# Designing an antibody Fv against a putative Fis-like DNA-binding protein

A lysine near the C-terminus of the target, a putative Fis-like DNA-binding protein, meets both chains of the starting antibody, through a salt bridge, side-chain packing and backbone hydrogen bonds.

Target sequence: MNRRIRLNGSNEIGRSVEKSLDEYFRKLDGEPAHNVYEMVIGHVERALLSSIMERAGHNQTHAADMLGMNRNTLRAKLVKYKLA

Starting design: VH: EVQLVESGGGLVQPGGSLRLSCAASGFVFSIFLMNWVRQAPGKGLEWVGEIFGSVDGGTTHYAESVKGRFTISRDDSKNSLYLQMNSLKTEDTAVYYCARAPLPWATDPDDPYSKMPWGQGTTVTVSS VL: DIVMTQTPLSLSVTPGQPASISCKSSQSLDDEIASLILNWVLQKPGQSPQRLIYEVSKRDSGVPDRFSGSGSGTDFTLKISRVEAEDVGVYYCMQTRLTSTFGQGTKLEIK

The two are predicted to dock like this:
């Protein structure tokens, strides 16, 4: 049936992204936008990984399990975002 | 078009304080991690510290040699990065540079976000 | 902190000849980690530093193809296939994992 996450009536993640994009485009001041997809996904991903690592007590195996992510993939992303 | 301009350097006595500024233009300042790097006369480069973009929480980290004495801050409304230096020592004498870190996901050398621009530097002399 | 150690500290090269600069990290970096954090920076006389190579081997825009980076584990190398007069300056390896650290620098001169 409906297995999707429902953000019905309170899509806070979506609204936060929309607000961030509005501010980004305002601050761009006529310059071309670059890699908006990667920019949005990168900032969200960093916040997600940071939050889950804290909840996992900084245990990468536990955090990887919580994320449903391969441990080696998580380790590379943590280094990429300067979280480990 | 990206510009970083440091200012606030000068002569100060040991134990004194000084505040450096870095004015940024030509990019969306708030999303970038910014660095301070220094170079003592005739010596190599030494990383001083960093501040994350405000969108990433504005967290700071410092080199052990300056921890507790230096504070990095930013004001996104002024596109400005600051270095507050307290309890200055003669070994803090250096040219101080600000530098913008590339975004972690920007890997293409032609991507403006993959670049690491540096300012021209400002000179701090700590001497009696 | 990851300590970066460069050799040689000074290098004098005849124009047109190759040059090689070594950088050793105090911790072994697997290839995936090294490709995220390992950079080379050049400071020409009287100028601010500028990044030359990032992700171990990627040239920044405008960097001539006579510059190449390589390495793995603890050992990283910057090579210049044919040194030219504009290549003079001080070369630093740099890592950016949690804190950033520079090697001591290698001064390249033309003889």
């Amino acid at each position: 049936m409906n297995r999707r996450i429902r953000l019905n009536g309170s899509n806070e993640i979506g609204r936060s992204v929309e607000k961030s994009l509005d501010e980004y485009f305002r601050k761009l001041d006529g310059e071309p936008a670059h890699n908006v997809y990667e920019m949005v996904i990168g900032h969200v991903e960093r916040a997600l990984l940071s939050s889950i690592m804290e909840r996992a007590g900084h245990n990468q195996t536990h955090a990887a399990d919580m994320l449903g992510m391969n441990r080696n993939t998580l380790r590379a992303k943590l280094v990429k975002y300067k979280l480990a | 078009e990206v510009q970083l301009v440091e200012s606030g350097g000068g002569l100060v006595q040991p134990g004194g304080s000084l505040r450096l500024s870095c004015a940024a233009s030509g990019f969306v300042f708030s999303i970038f991690l910014m660095n301070w790097v220094r170079q003592a006369p005739g010596k190599g480069l030494e990383w001083v510290g960093e501040i994350f973009g405000s969108v990433d929480g504005g967290t700071t980290h410092y080199a052990e040699s300056v921890k507790g004495r230096f504070t990095i801050s930013r004001d996104d409304s002024k596109n400005s990065l600051y270095l507050q230096m307290n309890s200055l020592k003669t070994e803090d004498t250096a040219v101080y540079y600000c530098a913008r870190a590339p975004l972690p996901w920007a890997t293409d050398p032609d991507d403006p976000y993959s670049k690491m621009p540096w300012g021209q530097g400002t000179t701090v002399t700590v001497s009696s | 902190d990851i300590v970066m150690t460069q050799t040689p500290l000074s290098l004098s090269v005849t124009p047109g000849q190759p040059a090689s600069i070594s950088c050793k990290s105090s911790q072994s970096l697997d290839d995936e980690i090294a490709s995220l954090i390992l950079n080379w920076v050049l400071q020409k006389p009287g100028q601010s530093p500028q990044r030359l190579i990032y992700e171990v081997s990627k040239r920044d825009s405008g960097v001539p193809d006579r510059f190449s980076g390589s390495g793995s584990g603890t050992d990283f190398t910057l090579k210049i296939s044919r040194v030219e007069a504009e290549d003079v300056g001080v070369y630093y390896c740099m890592q950016t994992r949690l804190t950033s650290t520079f090697g001591q620098g290698t001064k390249l001169e033309i003889k």

All structures and changes in binding described here are predicted, not measured. Binder residues carry HC (heavy chain) or LC (light chain), and unprefixed residues, such as that lysine, K82, belong to the target. Numbering is sequential along each chain. Each round mutates the parent sequence, meaning the best design so far.

## CDR-H2 and CDR-H3

In round 1, with HC F52Y, the predicted association with the target seems to deteriorate. HC F52 lies against R46 and K82. Tyrosine keeps the R46 contact but trades packing on K82 for a hydrogen bond to its backbone, apparently a poor exchange.

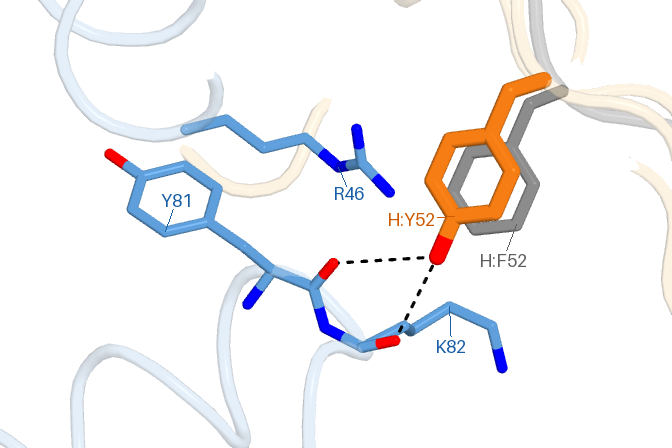
HC F52Y beside R46, Y81 and K82, with the old side chain gray, the new one orange and target residues blue. The close-ups each come from a single predicted structure, whose polar contacts are dashed; the text counts only contacts that most of the models share.

When round 2 introduces HC L103P into the parent sequence, predicted binding is improved, and the mutation is kept. Neither residue touches the target steadily, and packing is lost between HC W105 and Y81 and between HC Y113 and Y24. The contacts do not explain the gain, though proline may stiffen CDR-H3 in a useful shape.

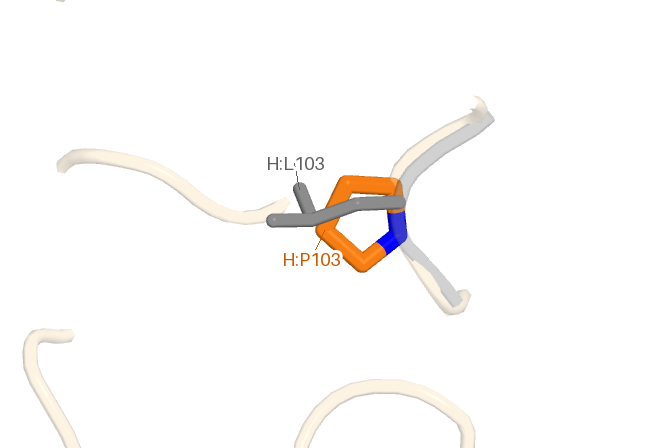
HC L103P, with no target residue near enough to draw.

In round 3, modelled binding strength for the HC F52Y, HC W105V and LC D30Q variant seems far lower than for the parent sequence. The variant cannot be placed reliably on the target. Valine is probably too small to cover N35, E38 and M39 as tryptophan does, and glutamine lacks the charge that pairs LC D30 with R75. HC F52Y is already unfavorable alone, so all three may contribute.

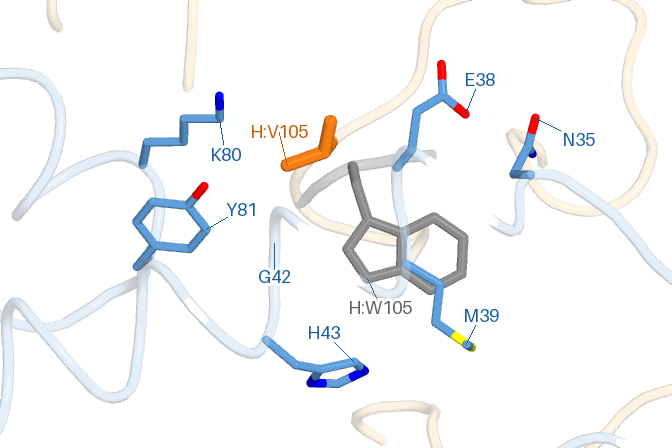
HC W105V among target residues including N35, E38, M39 and H43.

## The Y24 and N35 patch and the target's C-terminus

For round 4's HC D111N, HC Y113G and LC R97G variant, computed binding probably deteriorates sharply. No dependable bound structure emerges. In the parent sequence, HC D111 hydrogen-bonds to N35, HC Y113 to Y24, and LC R97 to K82 and A84. The glycines remove large side chains and may loosen both loops, but the effects cannot be separated.

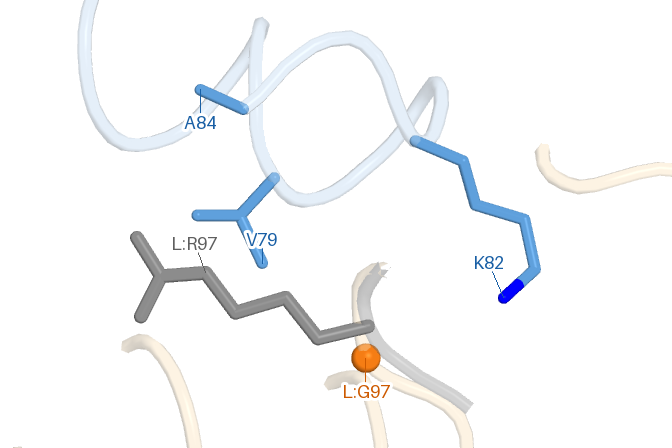
LC R97G beside V79, K82 and A84.

In round 5, HC V28I with LC R97L yields a binder predicted to grip the target far less firmly than the parent sequence. HC I28 retains Y24 and L28 but loses K27. LC L97 still rests on V79 but gives up the hydrogen bonds to K82 and the A84 backbone. Either mutation could account for the drop.

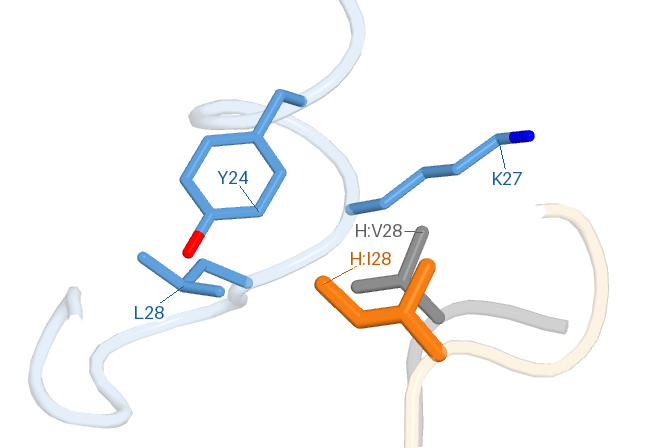
HC V28I beside Y24, K27 and L28.

In round 6, HC D111Y weakens predicted binding. The hydrogen bond to N35 gives way to packing. New contacts elsewhere, including a bond from HC T107 to E38, come with losses at K80 and K82. N35 seems better served by a small polar partner than by a bulky ring.

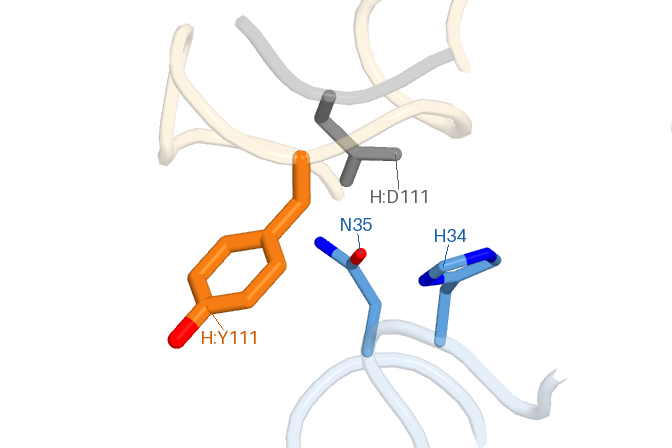
HC D111Y beside H34 and N35.

## Around H43, R46 and K82

In round 7, with HC D56T, the modelled association seems to deteriorate greatly. The aspartate, in CDR-H2, hydrogen-bonds to H43 and meets R46 through packing and a backbone hydrogen bond. The threonine variant has no trustworthy placement, suggesting that a neutral, branched side chain is a poor substitute beside this histidine and arginine.

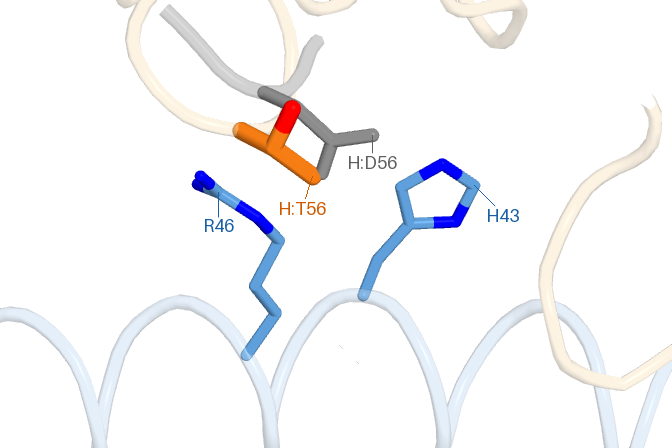
HC D56T beside H43 and R46.

When round 8 brings HC P103L and LC L98I into the parent sequence, predicted binding is greatly weakened. LC I98 still packs along K82, L83 and A84 but lacks the backbone hydrogen bond to K82. HC L103 again makes no lasting contact. Its return undoes round 2 and likely explains part of the loss.

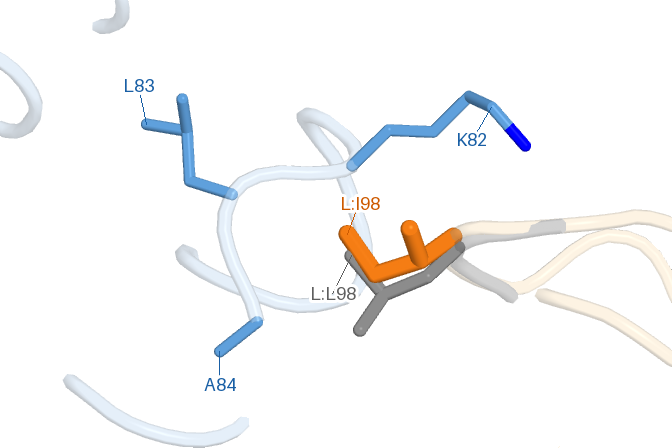
LC L98I beside K82, L83 and A84.

In round 9, computed binding strength for the HC S30N, HC E50D and LC L98I variant seems about level with the parent sequence, which stays in place. HC N30 only grazes K27, as serine does, along with E23. The shorter HC D50 loses the salt bridge to K82, and LC I98 again loses its backbone bond. Both losses appear tolerable in this combination, which points further toward the missing proline in round 8.

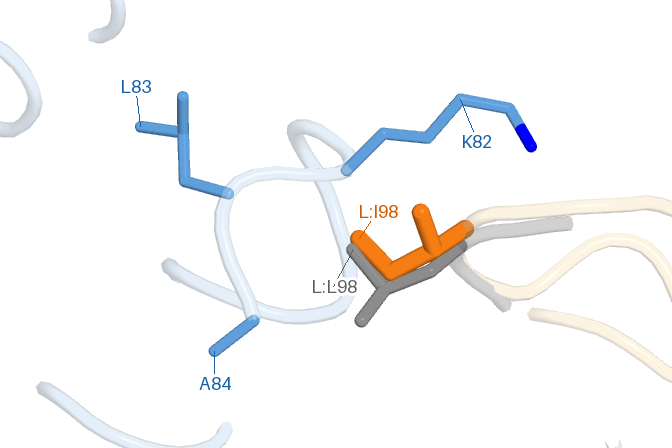
LC L98I with target residues K82, L83 and A84.

For round 10's HC D56E, LC D30G and LC L36D variant, modelled binding probably deteriorates severely. The longer HC E56 touches H43 and R46 without the former hydrogen bonds, and LC G30 forfeits the R75 salt bridge. LC D36 puts a charge where leucine covers V79 and K80, and only skims K80. Each is a plausible cost.

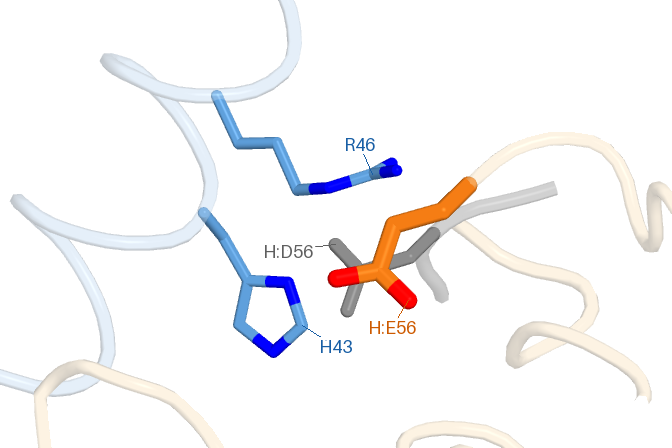
HC D56E beside H43 and R46.

## CDR-H1 and CDR-H3 around Y24

In round 11, HC I31Y with HC D111S yields a binder expected to grip the target more firmly than the parent sequence, and both mutations carry forward. Where isoleucine only brushes Y24, M39 and H43, tyrosine packs against them. HC S111 preserves the N35 hydrogen bond, and HC W105 gains one to H43. The ring plausibly fills spare room, although neither mutation is tested alone.

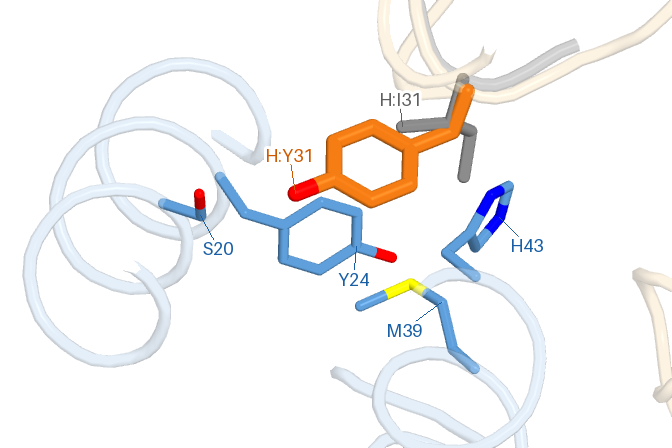
HC I31Y beside S20, Y24, M39 and H43.

In round 12, HC Y31F with LC R97K greatly weakens predicted binding. Phenylalanine keeps the ring's contacts and adds S20. Lysine holds on to V79 and K82 but loses the hydrogen bond to the A84 backbone. That loss echoes round 5 and suggests that arginine's reach matters, though the missing tyrosine hydroxyl may also count.

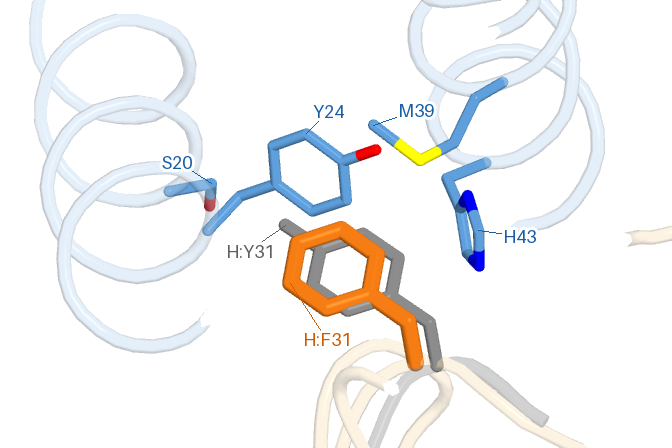
HC Y31F beside S20, Y24, M39 and H43.

In round 13, with HC Y113H, the computed association seems to deteriorate. Histidine stays against H34 but loses the Y24 hydrogen bond and the packing on N35. The smaller ring probably cannot reach as far as the tyrosine hydroxyl.

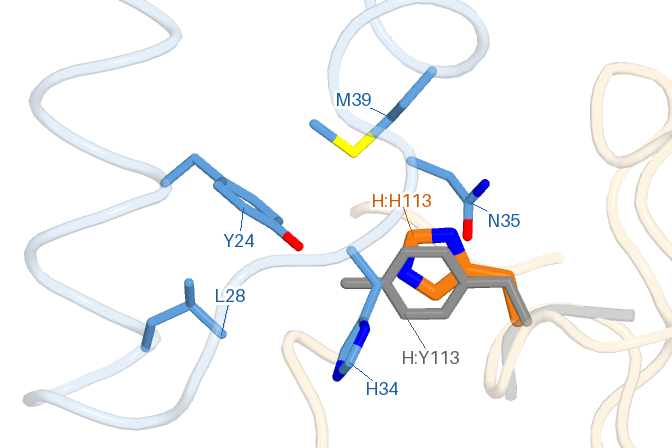
HC Y113H among target residues including Y24, H34 and N35.

When round 14 adds HC S30D, HC S111D and LC L29W to the parent sequence, predicted binding is improved, and all three are kept. HC D30 turns a glancing contact with K27 into packing and a salt bridge. The restored HC D111 both bonds to N35 and packs against it. Neither LC L29 nor LC W29 has a steady target contact. The new charge pair is an attractive explanation, but it is not isolated.

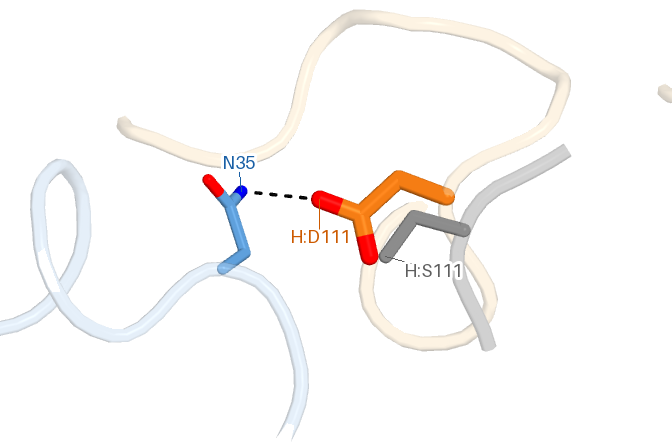
HC S111D beside N35.

In round 15, predicted binding strength for the HC Y113R and LC I37T variant seems lower than for the parent sequence. Arginine keeps the H34 packing and bonds to that residue's backbone, but loses Y24. LC position 37 remains at the fringe of V79. As in round 13, the lost Y24 bond is a likely cost.

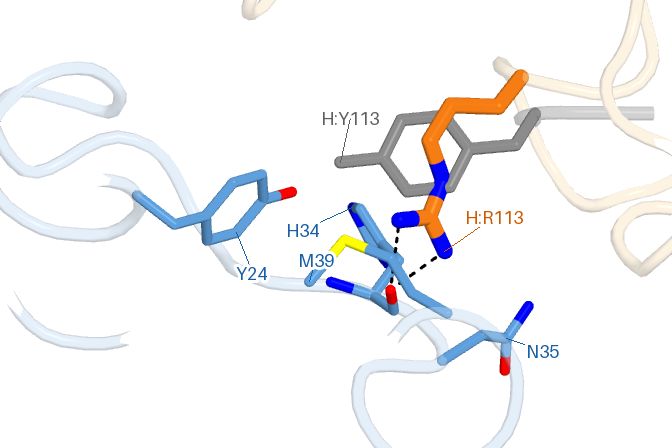
HC Y113R beside Y24, H34, N35 and M39.

For round 16's HC D30S, HC Y31L and HC F52L variant, computed binding probably deteriorates. The K27 salt bridge becomes a hydrogen bond, HC L31 no longer reaches H43, and HC L52 makes only faint contact with R46 and K82. HC Y113 also loses its Y24 bond. Reduced charge pairing and reduced aromatic surface may both contribute.

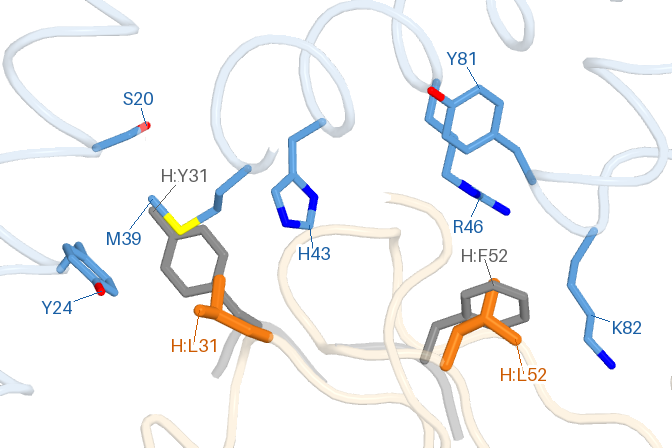
HC Y31L and HC F52L among target residues including Y24, M39, H43, R46 and K82.

## The whole interface

The best design comes from round 14 and is predicted to bind far better than the start. It carries HC S30D, HC I31Y, HC L103P and LC L29W.

Final design: VH: EVQLVESGGGLVQPGGSLRLSCAASGFVFDYFLMNWVRQAPGKGLEWVGEIFGSVDGGTTHYAESVKGRFTISRDDSKNSLYLQMNSLKTEDTAVYYCARAPPPWATDPDDPYSKMPWGQGTTVTVSS VL: DIVMTQTPLSLSVTPGQPASISCKSSQSWDDEIASLILNWVLQKPGQSPQRLIYEVSKRDSGVPDRFSGSGSGTDFTLKISRVEAEDVGVYYCMQTRLTSTFGQGTKLEIK

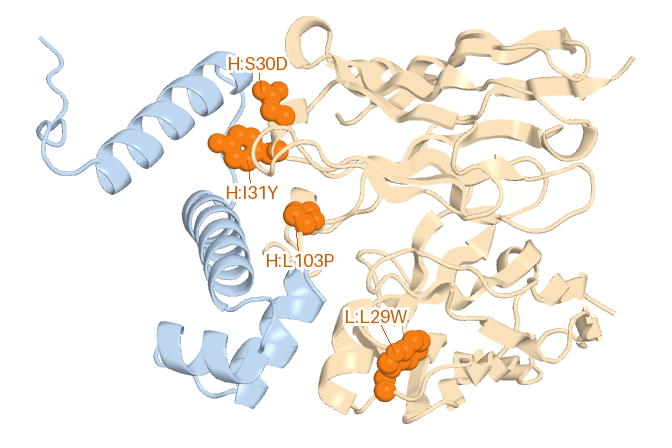
The final complex, with the target pale blue, the binder pale orange and side chains that differ from the start as orange spheres.

On the evidence of single mutations, the predictions favor phenylalanine at HC 52 against R46 and K82, aspartate at HC 56 beside H43, proline at HC 103, and tyrosine at HC 113 bonding to Y24. At HC 111 they favor a small hydrogen-bonding partner for N35, with aspartate and serine each appearing in improved designs.

Combined mutations point less certainly to an acid at HC 30 for K27, tyrosine at HC 31 across Y24, M39 and H43, and tryptophan at HC 105 over E38 and M39. On the light chain, they support keeping LC D30 for R75, LC L36 on V79 and K80, and LC R97 for the A84 backbone.

The predictions argue against shrinking the aromatic side chains, placing a bulky ring at HC 111 or replacing contact residues with glycine. Even modest substitutions at HC 52 and HC 56 are expected to cost binding.